Antibody recognition of an archaeal ribosomal protein, eS17

The target is eS17, a protein of the small ribosomal subunit, from a Candidatus Bathyarchaeota archaeon. Its site is largely helical, with an adjoining loop, and mixes nonpolar side chains with lysines and arginines. The binder is an antibody Fv. Every structure described here, and every rise, fall or lack of change in affinity, is a computational estimate and not a measurement.

Target sequence: MGKIYDSRIKGIARMLLLKYGDRFKDDYYANKEALKKIAKFRSKKLLNRVAGYITSVKSSAGKNQQEEVVEVGEG

Starting design: VH: QVQLEQSGAEVKKPGSSVKVSCKASGPTFTSYYLSWVRQAPGQGLEWMGRINPNSGNTNYAQKFQGRVTFTADKSTATSYMELRSLKSEDTAVYYCARSLSSGVGMDLKVWGLGTTVTVSS VL: DIVMTQSPLSLPVIPGEPASISCRSSQSFSGKYADLLLDWYLQKPGQSPQLLIYLVLLQASGVPDRFSGSGSGTDFTLTISRVEAEDVGVYYCLQNFGGGSATFGGGTKLEIK

Computed backbone of the complex, before any changes:
Amino acid sequence: MGKIYDSRIKGIARMLLLKYGDRFKDDYYANKEALKKIAKFRSKKLLNRVAGYITSVKSSAGKNQQEEVVEVGEG
Amino acid sequence: QVQLEQSGAEVKKPGSSVKVSCKASGPTFTSYYLSWVRQAPGQGLEWMGRINPNSGNTNYAQKFQGRVTFTADKSTATSYMELRSLKSEDTAVYYCARSLSSGVGMDLKVWGLGTTVTVSS
Amino acid sequence: DIVMTQSPLSLPVIPGEPASISCRSSQSFSGKYADLLLDWYLQKPGQSPQLLIYLVLLQASGVPDRFSGSGSGTDFTLTISRVEAEDVGVYYCLQNFGGGSATFGGGTKLEIK
């Protein structure tokens, strides 16, 4: 149940990190404000969850950065 | 805001080439992708490919591979699309469009007004 | 290249009523989260296209709240909660896929009854 919703939040957050990674930092409220400048989110819940995930990734940036990188691939 | 200014309309004969320009005006040339998109009369949009103007790296749609060349001149903030061996089917409006970032995805936020290319004998 | 199929091809709507436009990819995508690289565009009569939605569901800045996107895998939907006269035009999806390449859908013409 929550894994499907978590997967979509993760996916959106990962794509935004790949697009705009240098605009985010280890600061939830700063990341929320950055996200508002990038896109309009359908709900505050979606915005808050994406901001939370991005912040958690930035918080662990100095430890291990082996993150899955998506390349669109079907020919 | 970034604006894209395209060169004027062209009338060409079959077998010739056309080179359309797209000049960016406005802030920053941080790494972005510039796509070329065409639209034949009464038809849908067709993505032709893209260029990263800073690196010169290109991706061409399979249909145009070998017939199209994208270039960019950073000193004038101008990018170019050259389409060779023109056919009547190449009659279209040619747009340049710029992504929000150089990351993944297209997200073509900024569009030129289009350049009409007519190929007729 | 991947074929993106839109339906319906033509969509007459009464102002104030909802509308839905479908976009379906001919192939599944192998990259993790790769199915999220789906945009929606509107081309109003006589104008250049404009970005409405990217990453399946994020509204571009300046886009009215009545536009929303959803979907996953190979099936995607653009929804307009209440159509306004200014929404007439042709809607296109655009899927980004491997090698930095992309393909537009065939388009859906939205018009007022």
């Amino acid at each position: 149940m929550g894994k499907i919703y978590d997967s979509r939040i993760k996916g959106i957050a990962r794509m935004l990190l790949l697009k705009y990674g240098d605009r985010f930092k280890d600061d939830y409220y700063a990341n929320k404000e950055a996200l508002k400048k990038i896109a309009k989110f359908r709900s505050k819940k979606l915005l808050n969850r994406v901001a939370g995930y991005i912040t958690s990734v930035k918080s662990s940036a100095g430890k291990n950065q082996q993150e899955e990188v998506v390349e669109v691939g079907e020919g | 805001q970034v604006q894209l200014e395209q060169s004027g309309a062209e009338v060409k004969k079959p077998g010739s080439s056309v080179k359309v320009s797209c000049k960016a005006s406005g802030p920053t040339f941080t790494s972005y992708y510039l796509s070329w998109v065409r639209q034949a009369p009464g038809q849908g949009l067709e993505w032709m490919g893209r260029i990263n103007p800073n690196s010169g790296n290109t991706n061409y749609a399979q249909k145009f591979q070998g017939r199209v060349t994208f270039t960019a001149d950073k000193s004038t903030a101008t990018s170019y699309m050259e389409l060779r061996s023109l056919k009547s089917e190449d009659t279209a409006v040619y747009y340049c469009a710029r992504s929000l970032s150089s990351g993944v995805g297209m997200d073509l936020k900024v569009w030129g007004l289009g350049t009409t290319v007519t190929v007729s004998s | 290249d991947i074929v993106m199929t839109q339906s319906p091809l033509s969509l007459p709507v009464i102002p104030g009523e909802p509308a839905s436009i479908s976009c379906r990819s001919s192939q599944s995508f192998s990259g993790k989260y790769a199915d999220l690289l789906l945009d929606w565009y509107l081309q109003k009569p006589g104008q250049s296209p404009q970005l409405l939605i990217y990453l399946v569901l994020l509204q571009a800045s300046g886009v009215p709240d009545r536009f929303s996107g959803s979907g996953s895998g190979t099936d995607f939907t653009l929804t307009i909660s209440r159509v306004e006269a200014e929404d007439v035009g042709v809607y296109y999806c655009l899927q980004n896929f491997g090698g930095g390449s992309a393909t537009f859908g065939g388009g859906t013409k939205l018009e007022i009854k």

Numbering is sequential along each chain. Binder residues carry the label VH or VL, and unlabelled residues belong to the target.

Initially, VL CDR-L1 and CDR-L2 cover Gly11, Ile12, Met15 and Leu16 and reach the loop from Ala39 to Phe41, while VH CDR-H3 meets Leu18, Lys19 and Tyr20. Each variant is made from, and compared with, the best design so far, called the incumbent.

The first variant is VL Tyr33→Ser + VL Leu55→Asp + VL Val56→Thr + VL Phe97→Arg. VL Tyr33 rests on Lys10, Gly11 and Arg14, and VL Leu55 on Met15, Leu16 and Lys19; VL Val56 and VL Phe97 only graze Arg8 and Glu74, respectively. Predicted affinity decreases sharply, and the starting design stays. No reliable binding geometry emerges. Removing an aromatic ring and placing a carboxylate against nonpolar side chains are both plausible causes.

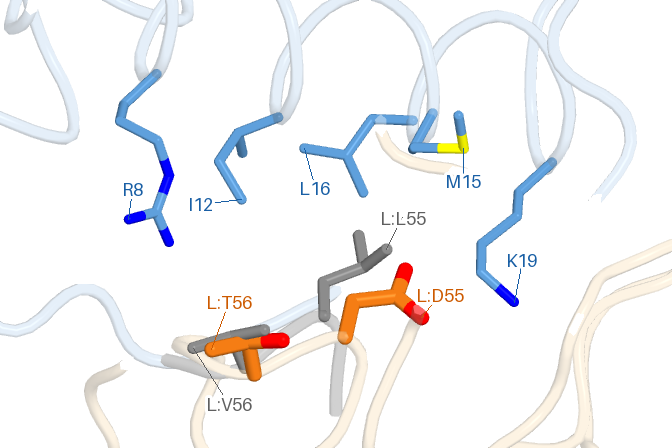
VL Leu55→Asp + VL Val56→Thr laid onto the starting pose near Arg8, Ile12, Met15, Leu16 and Lys19, with old side chains gray, new ones orange and target residues blue. Only one of the repeated predictions is pictured each time, with dashes for its possible hydrogen bonds; the text goes by what most predictions agree on, which may be fewer bonds.

In VH Leu100→Phe + VL Gln59→Leu, the original leucine brushes Tyr20, while the glutamine lies against Lys40 and shares a backbone hydrogen bond with it. The variant is predicted to bind more tightly and becomes the incumbent. The backbone of VH Phe100 bonds to Arg23, and VL Leu59 keeps the Lys40 contacts while reaching Arg42. VH Asp107 and VH Lys109 gain hydrogen bonds to Tyr20, so a better-seated CDR-H3 may contribute.

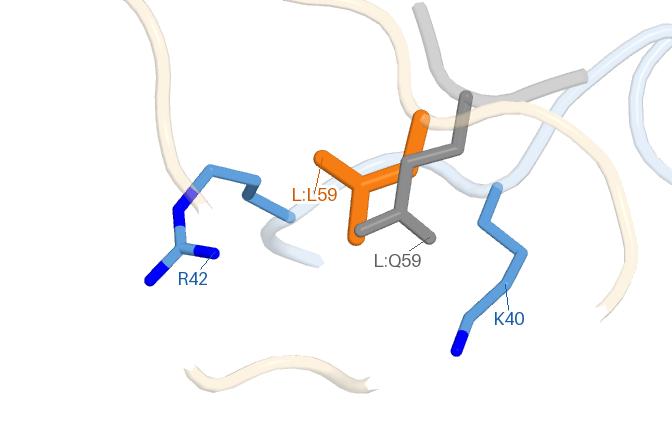
VL Gln59→Leu beside Lys40 and Arg42.

VH Arg50→Gln + VL Leu37→Asn replaces an arginine in marginal contact with Glu74 and Gly75 and a leucine resting on Met15. Predicted affinity increases, and both substitutions are carried forward. VH Gln50 makes no lasting contact, and VL Asn37 only skims Met15, Lys19 and Val72. The likelier benefit is indirect: VH Tyr32 now bonds to Arg23, and VH Ser102 to Asp22 and the Lys19 backbone, although VH Val104 gives up its bond to Lys19.

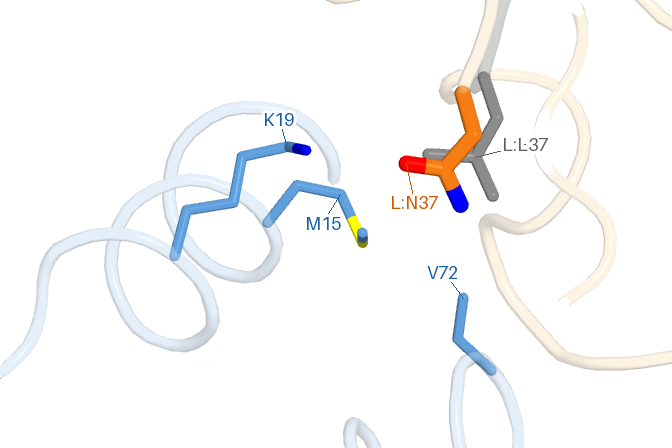
VL Leu37→Asn near Met15, Lys19 and Val72.

Next comes VH Asn59→Leu + VH Lys109→Ala + VL Tyr33→Phe + VL Leu36→Val. VH Asn59 has no regular partner, and VH Lys109 bonds to Tyr20 and the Ile38 backbone. VL Tyr33 covers Lys10, Gly11, Arg14 and Met15, and VL Leu36 covers Arg8, Gly11, Ile12 and Met15. The combination is predicted to impair binding severely and is discarded. The pose shifts, VH Ala109 loses the lysine's bonds, VL Phe33 leaves Lys10, and VL Val36 falls short of Met15. VH bonds to Arg23 and Lys19 also break, suggesting that modest trimming can unseat distant contacts.

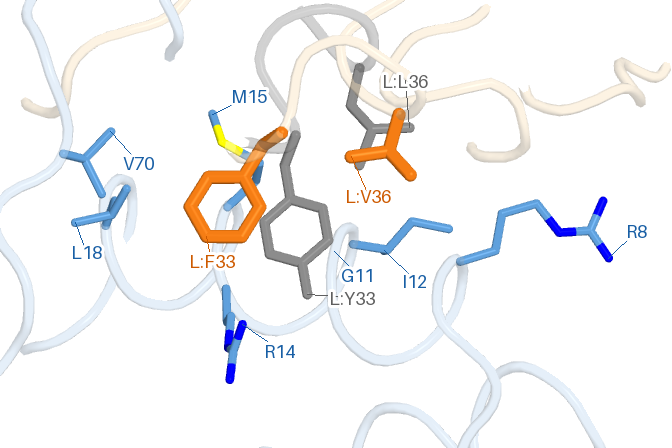
VL Tyr33→Phe + VL Leu36→Val near Arg8, Gly11, Ile12, Arg14 and Met15.

VH Val104→Asp + VL Lys32→Ser alters a valine touching Leu18 and a lysine close to the like charge of Lys10. Predicted affinity is essentially unchanged, so the incumbent remains. VH Asp104 forms a salt bridge with Lys19, and VL Ser32 is clear of the target. The electrostatics look more favorable, but the cost of desolvating the aspartate and leaving Leu18 may cancel any gain.

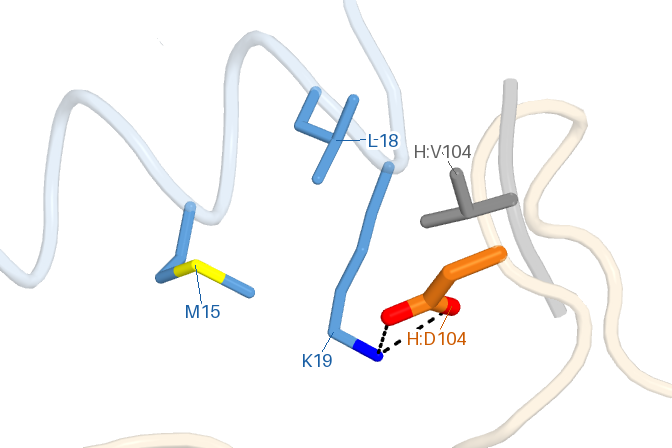
VH Val104→Asp beside Met15, Leu18 and Lys19.

VH Gly105→Glu + VL Lys32→Met changes the same lysine, along with a glycine whose backbone bonds to Lys19. This variant is predicted to bind more weakly and is set aside. Neither new residue holds a contact, and CDR-H3 loses bonds to Lys19, Tyr20 and Asp22. Since the lysine's charge was dispensable in the preceding variant, suspicion falls on the glycine, which can adopt backbone conformations that glutamate disfavors.

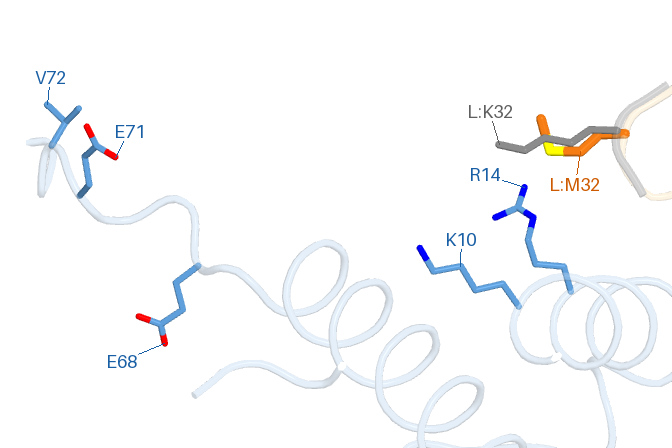
VL Lys32→Met near Lys10, Arg14, Glu68, Glu71 and Val72.

In VL Gly31→Tyr + VL Leu58→Ala, the glycine has no persistent contact, whereas the leucine nestles against Leu16, Ala39 and Phe41. The pair is predicted to be very harmful and is dropped. The complex cannot be modelled with confidence. Alanine probably leaves a hydrophobic recess unfilled, though the bulky tyrosine could also disturb CDR-L1.

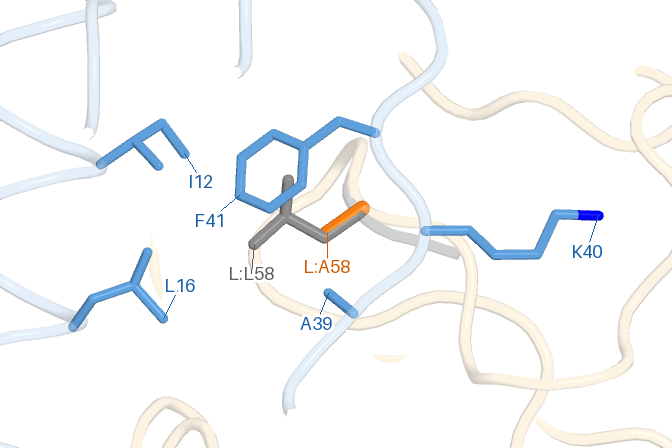
VL Leu58→Ala laid onto the incumbent's pose among Ile12, Leu16, Ala39, Lys40 and Phe41.

VH Tyr32→Lys + VH Ser101→Gln + VH Met106→Ile + VH Asp107→Asn acts around Lys19. VH Tyr32 bonds to Arg23; VH Ser101 fits against Lys19 and Tyr20 and bonds to the Lys19 backbone; VH Met106 brushes Lys19; and VH Asp107 ion-pairs with Lys19 and bonds to Tyr20. Predicted affinity decreases steeply, leaving the incumbent in place. VH Lys32 finds no partner, VH Gln101 lacks the serine's bond, and VH Asn107 offers Lys19 only a neutral hydrogen bond. Neighboring bonds fail too, suggesting an interdependent polar network.

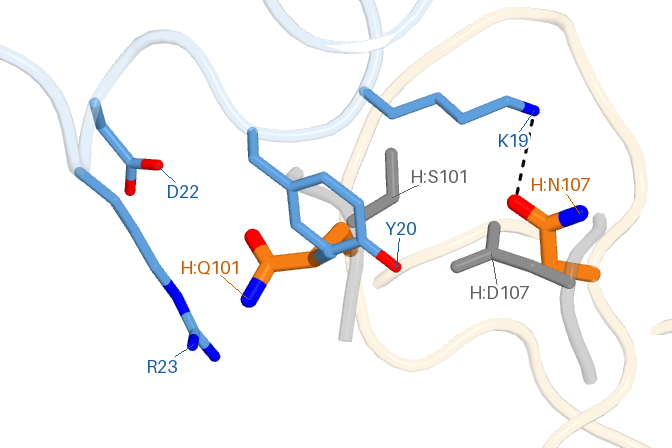
VH Ser101→Gln + VH Asp107→Asn with Lys19, Tyr20, Asp22 and Arg23.

VH Val104→Ile + VH Met106→Tyr enlarges the residues that touch Leu18 and skim Lys19, respectively. The change is predicted to be harmless but no help, and is not retained. Both new side chains merely graze Lys19. The Leu18 contact therefore appears expendable.

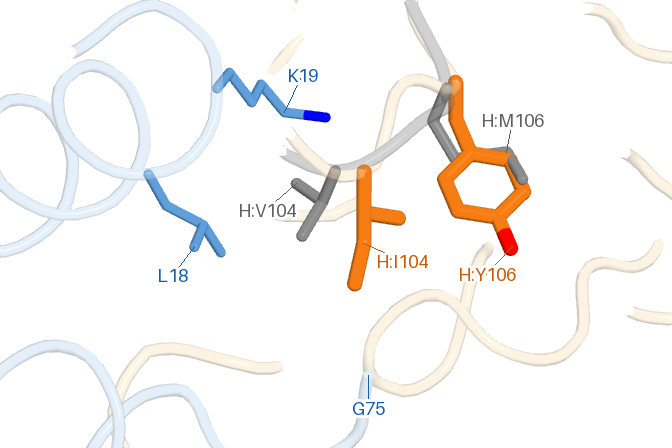
VH Val104→Ile + VH Met106→Tyr near Leu18, Lys19 and Gly75.

VL Leu36→Pro + VL Asn37→Tyr replaces the leucine spanning Arg8, Gly11, Ile12 and Met15 and its neighbor, which lightly meets Met15, Lys19 and Val72. Much weaker binding is predicted, and the incumbent stands. No dependable pose is found. Proline shortens the nonpolar reach and constrains the backbone, while tyrosine may crowd the helix.

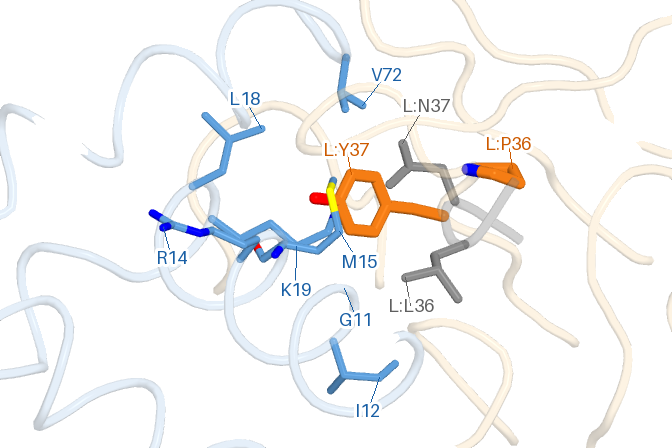
VL Leu36→Pro + VL Asn37→Tyr laid onto the incumbent's pose near Gly11, Ile12, Met15 and Lys19.

VL Leu36→Pro + VL Gly99→Asn pairs the same proline with a change to a glycine that just reaches Gly75. Predicted affinity again decreases greatly, and the variant is rejected. Its placement on the target is likewise unresolved. Proline is the shared feature and the likeliest cause, although it is never tested alone.

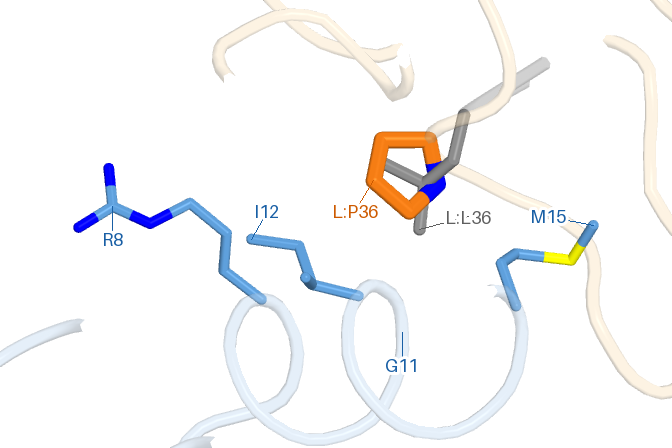
VL Leu36→Pro with Arg8, Gly11, Ile12 and Met15.

VH Val104→Ile + VL Leu59→Gly revisits the valine on Leu18 and removes a side chain lying along Lys40. Predicted affinity holds about level, and the incumbent is kept. VH Ile104 again grazes Lys19, and VL Gly59 preserves the backbone hydrogen bond to Lys40. That bond seems to matter more than the side chain, which hints that VH Phe100 supplied the earlier gain.

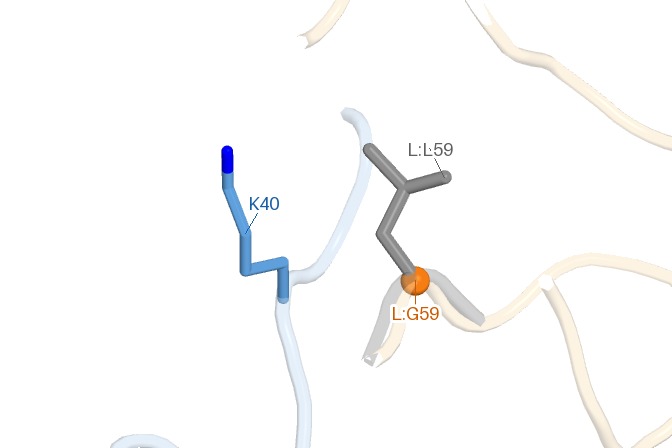
VL Leu59→Gly beside Lys40.

In VH Ser102→Ala + VL Asn37→Ser, the original serine bonds to Asp22 and the Lys19 backbone, and the asparagine lies lightly against Met15, Lys19 and Val72. The substitutions are predicted to impair binding and are not adopted. VH Ala102 keeps the backbone bond but has no hydroxyl for Asp22, and VL Ser37 brushes only Met15. VH Gly103 also loses its backbone bond to Lys19, so a loosened loop tip may be responsible.

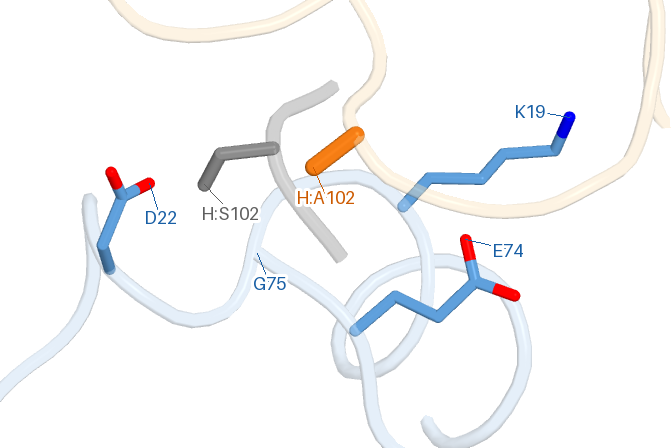
VH Ser102→Ala near Lys19, Asp22, Glu74 and Gly75.

VH Ser101→Gln + VL Leu55→Val changes the serine fitted against Lys19 and Tyr20 and the leucine covering Met15, Leu16 and Lys19. Predicted affinity decreases, so the incumbent continues. VL Val55 touches Ile12 and Met15 but misses Leu16 and Lys19. VH Gln101 leaves Lys19 and bonds to Arg23, while VH Tyr32 and VH Phe100 lose their bonds to that arginine. Both positions seem sensitive to side-chain length.

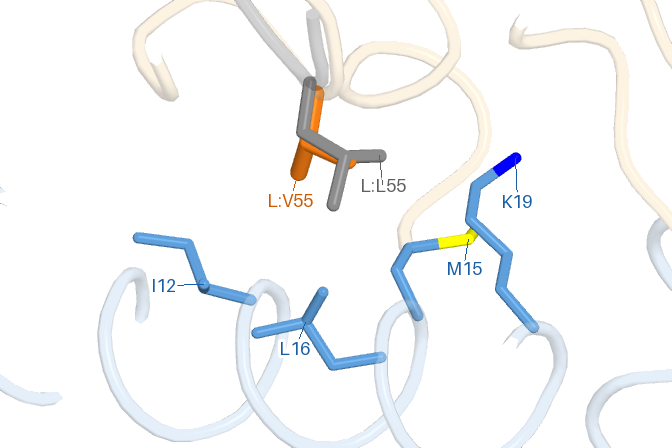
VL Leu55→Val with Ile12, Met15, Leu16 and Lys19.

VH Tyr32→Lys + VH Ser101→Thr + VH Val104→Asp + VL Leu57→Ala affects the tyrosine bonded to Arg23, the serine at Lys19 and Tyr20, the valine on Leu18, and a leucine against Arg8 and Ile12. The variant is predicted to bind far more weakly and is abandoned. VH Thr101 stays in contact but lacks the serine's bond, and the other new residues disengage. Uncovering Ile12 and bringing lysine near the positive Arg23 may both be costly.

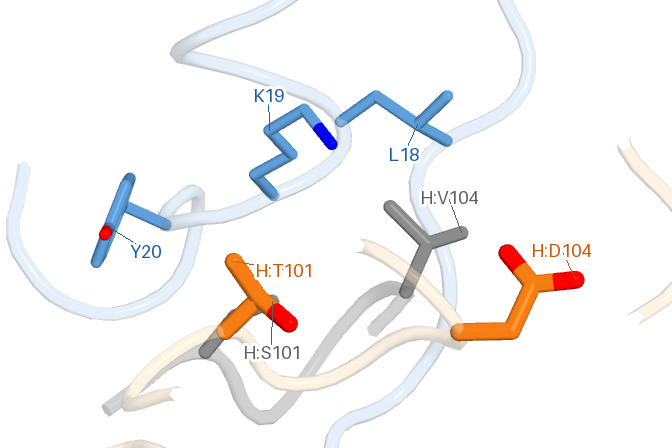
VH Ser101→Thr + VH Val104→Asp beside Leu18, Lys19 and Tyr20.

Another variant is VH Val104→Leu + VL Tyr54→Ile + VL Ala60→Ile + VL Asn96→Glu. The valine touches Leu18, the tyrosine rests on Ala39 and bonds to the Ile38 backbone, the alanine grazes Lys40, and the asparagine has no partner. The set is predicted to improve binding and becomes the incumbent. VL Glu96 forms a salt bridge with Lys19, VL Ile54 meets Tyr20, VL Ile60 brushes Ile38, and VH Leu104 disengages. VH Phe100 settles against Arg23 and Ile38, while VH Lys109 releases Tyr20. The new ion pair and nonpolar packing may both help, but their effects cannot be separated.

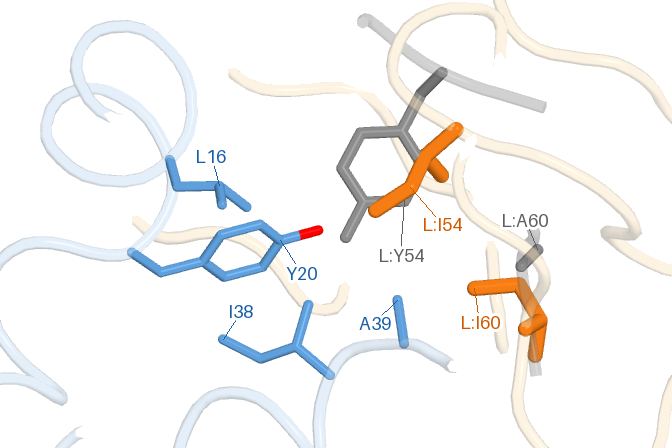
VL Tyr54→Ile + VL Ala60→Ile near Leu16, Tyr20, Ile38 and Ala39.

VH Pro53→Thr + VL Ser30→Asn involves residues that do not regularly reach the target. The predicted effect is neutral, and neither is kept. The replacements also remain out of contact, and some loosening at Arg23 and Arg8 carries no evident cost.

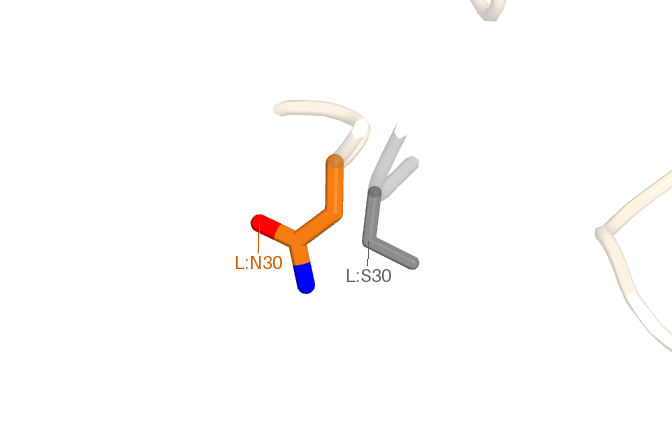
VL Ser30→Asn, with no target residue close enough to be drawn.

VH Gln50→Arg + VL Phe97→Gly restores the starting arginine and removes an aromatic ring, at positions now free of lasting contacts. Predicted affinity stays much the same, as does the incumbent. Neither new residue engages the target, and the contacts do not explain why bonds lost at Lys19 and Arg23 cost so little. The result points tentatively to VL Asn37 as the useful partner in the earlier pair.

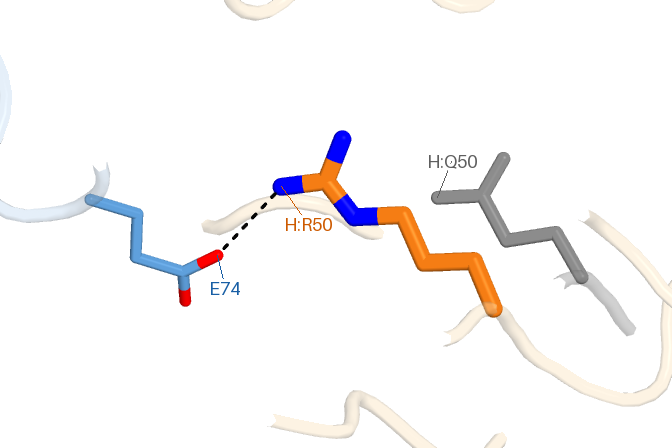
VH Gln50→Arg near Glu74.

The best design overall carries VH Arg50→Gln + VH Leu100→Phe + VH Val104→Leu + VL Leu37→Asn + VL Tyr54→Ile + VL Gln59→Leu + VL Ala60→Ile + VL Asn96→Glu. It is predicted to bind far more tightly than the starting design, and its interface is modelled with confidence.

Final design: VH: QVQLEQSGAEVKKPGSSVKVSCKASGPTFTSYYLSWVRQAPGQGLEWMGQINPNSGNTNYAQKFQGRVTFTADKSTATSYMELRSLKSEDTAVYYCARSFSSGLGMDLKVWGLGTTVTVSS VL: DIVMTQSPLSLPVIPGEPASISCRSSQSFSGKYADLNLDWYLQKPGQSPQLLIILVLLLISGVPDRFSGSGSGTDFTLTISRVEAEDVGVYYCLQEFGGGSATFGGGTKLEIK

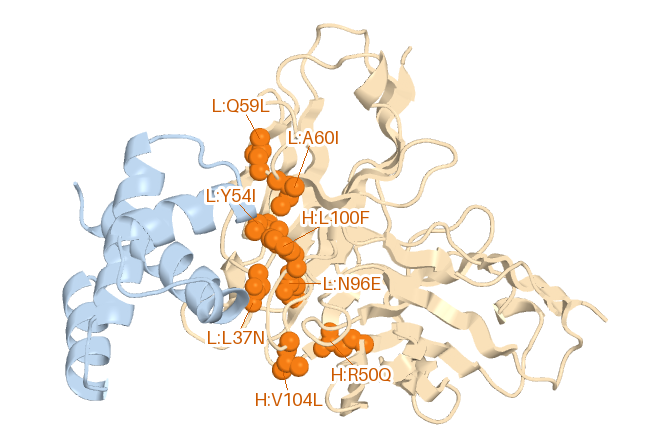
The whole final complex, with the target pale blue, the binder pale orange and side chains that differ from the start as orange spheres.

The predictions favor a binder that covers Gly11, Ile12, Met15, Leu16 and Phe41 with full-sized hydrophobic side chains: tyrosine at VL 33 and leucines at VL 36, 55, 57 and 58. Around Lys19, Tyr20, Asp22 and Arg23, they favor serines at VH 101 and 102, glycine at VH 105, aromatic rings at VH 32 and 100, and carboxylates at VH 107 and VL 96. VL Asn37 and VL Ile54 accompany predicted gains. Lys40 is held by backbone bonds and a salt bridge from VL Asp65, while the side chains at VL 59 and VH 104 can vary.

Although these preferences are inferred from combined substitutions, the predictions argue against shortening the leucines over the hydrophobic face, placing a charge or proline among them, enlarging VH Ser101, or bringing a lysine toward Arg23. An added salt bridge alone is no assurance of higher predicted affinity.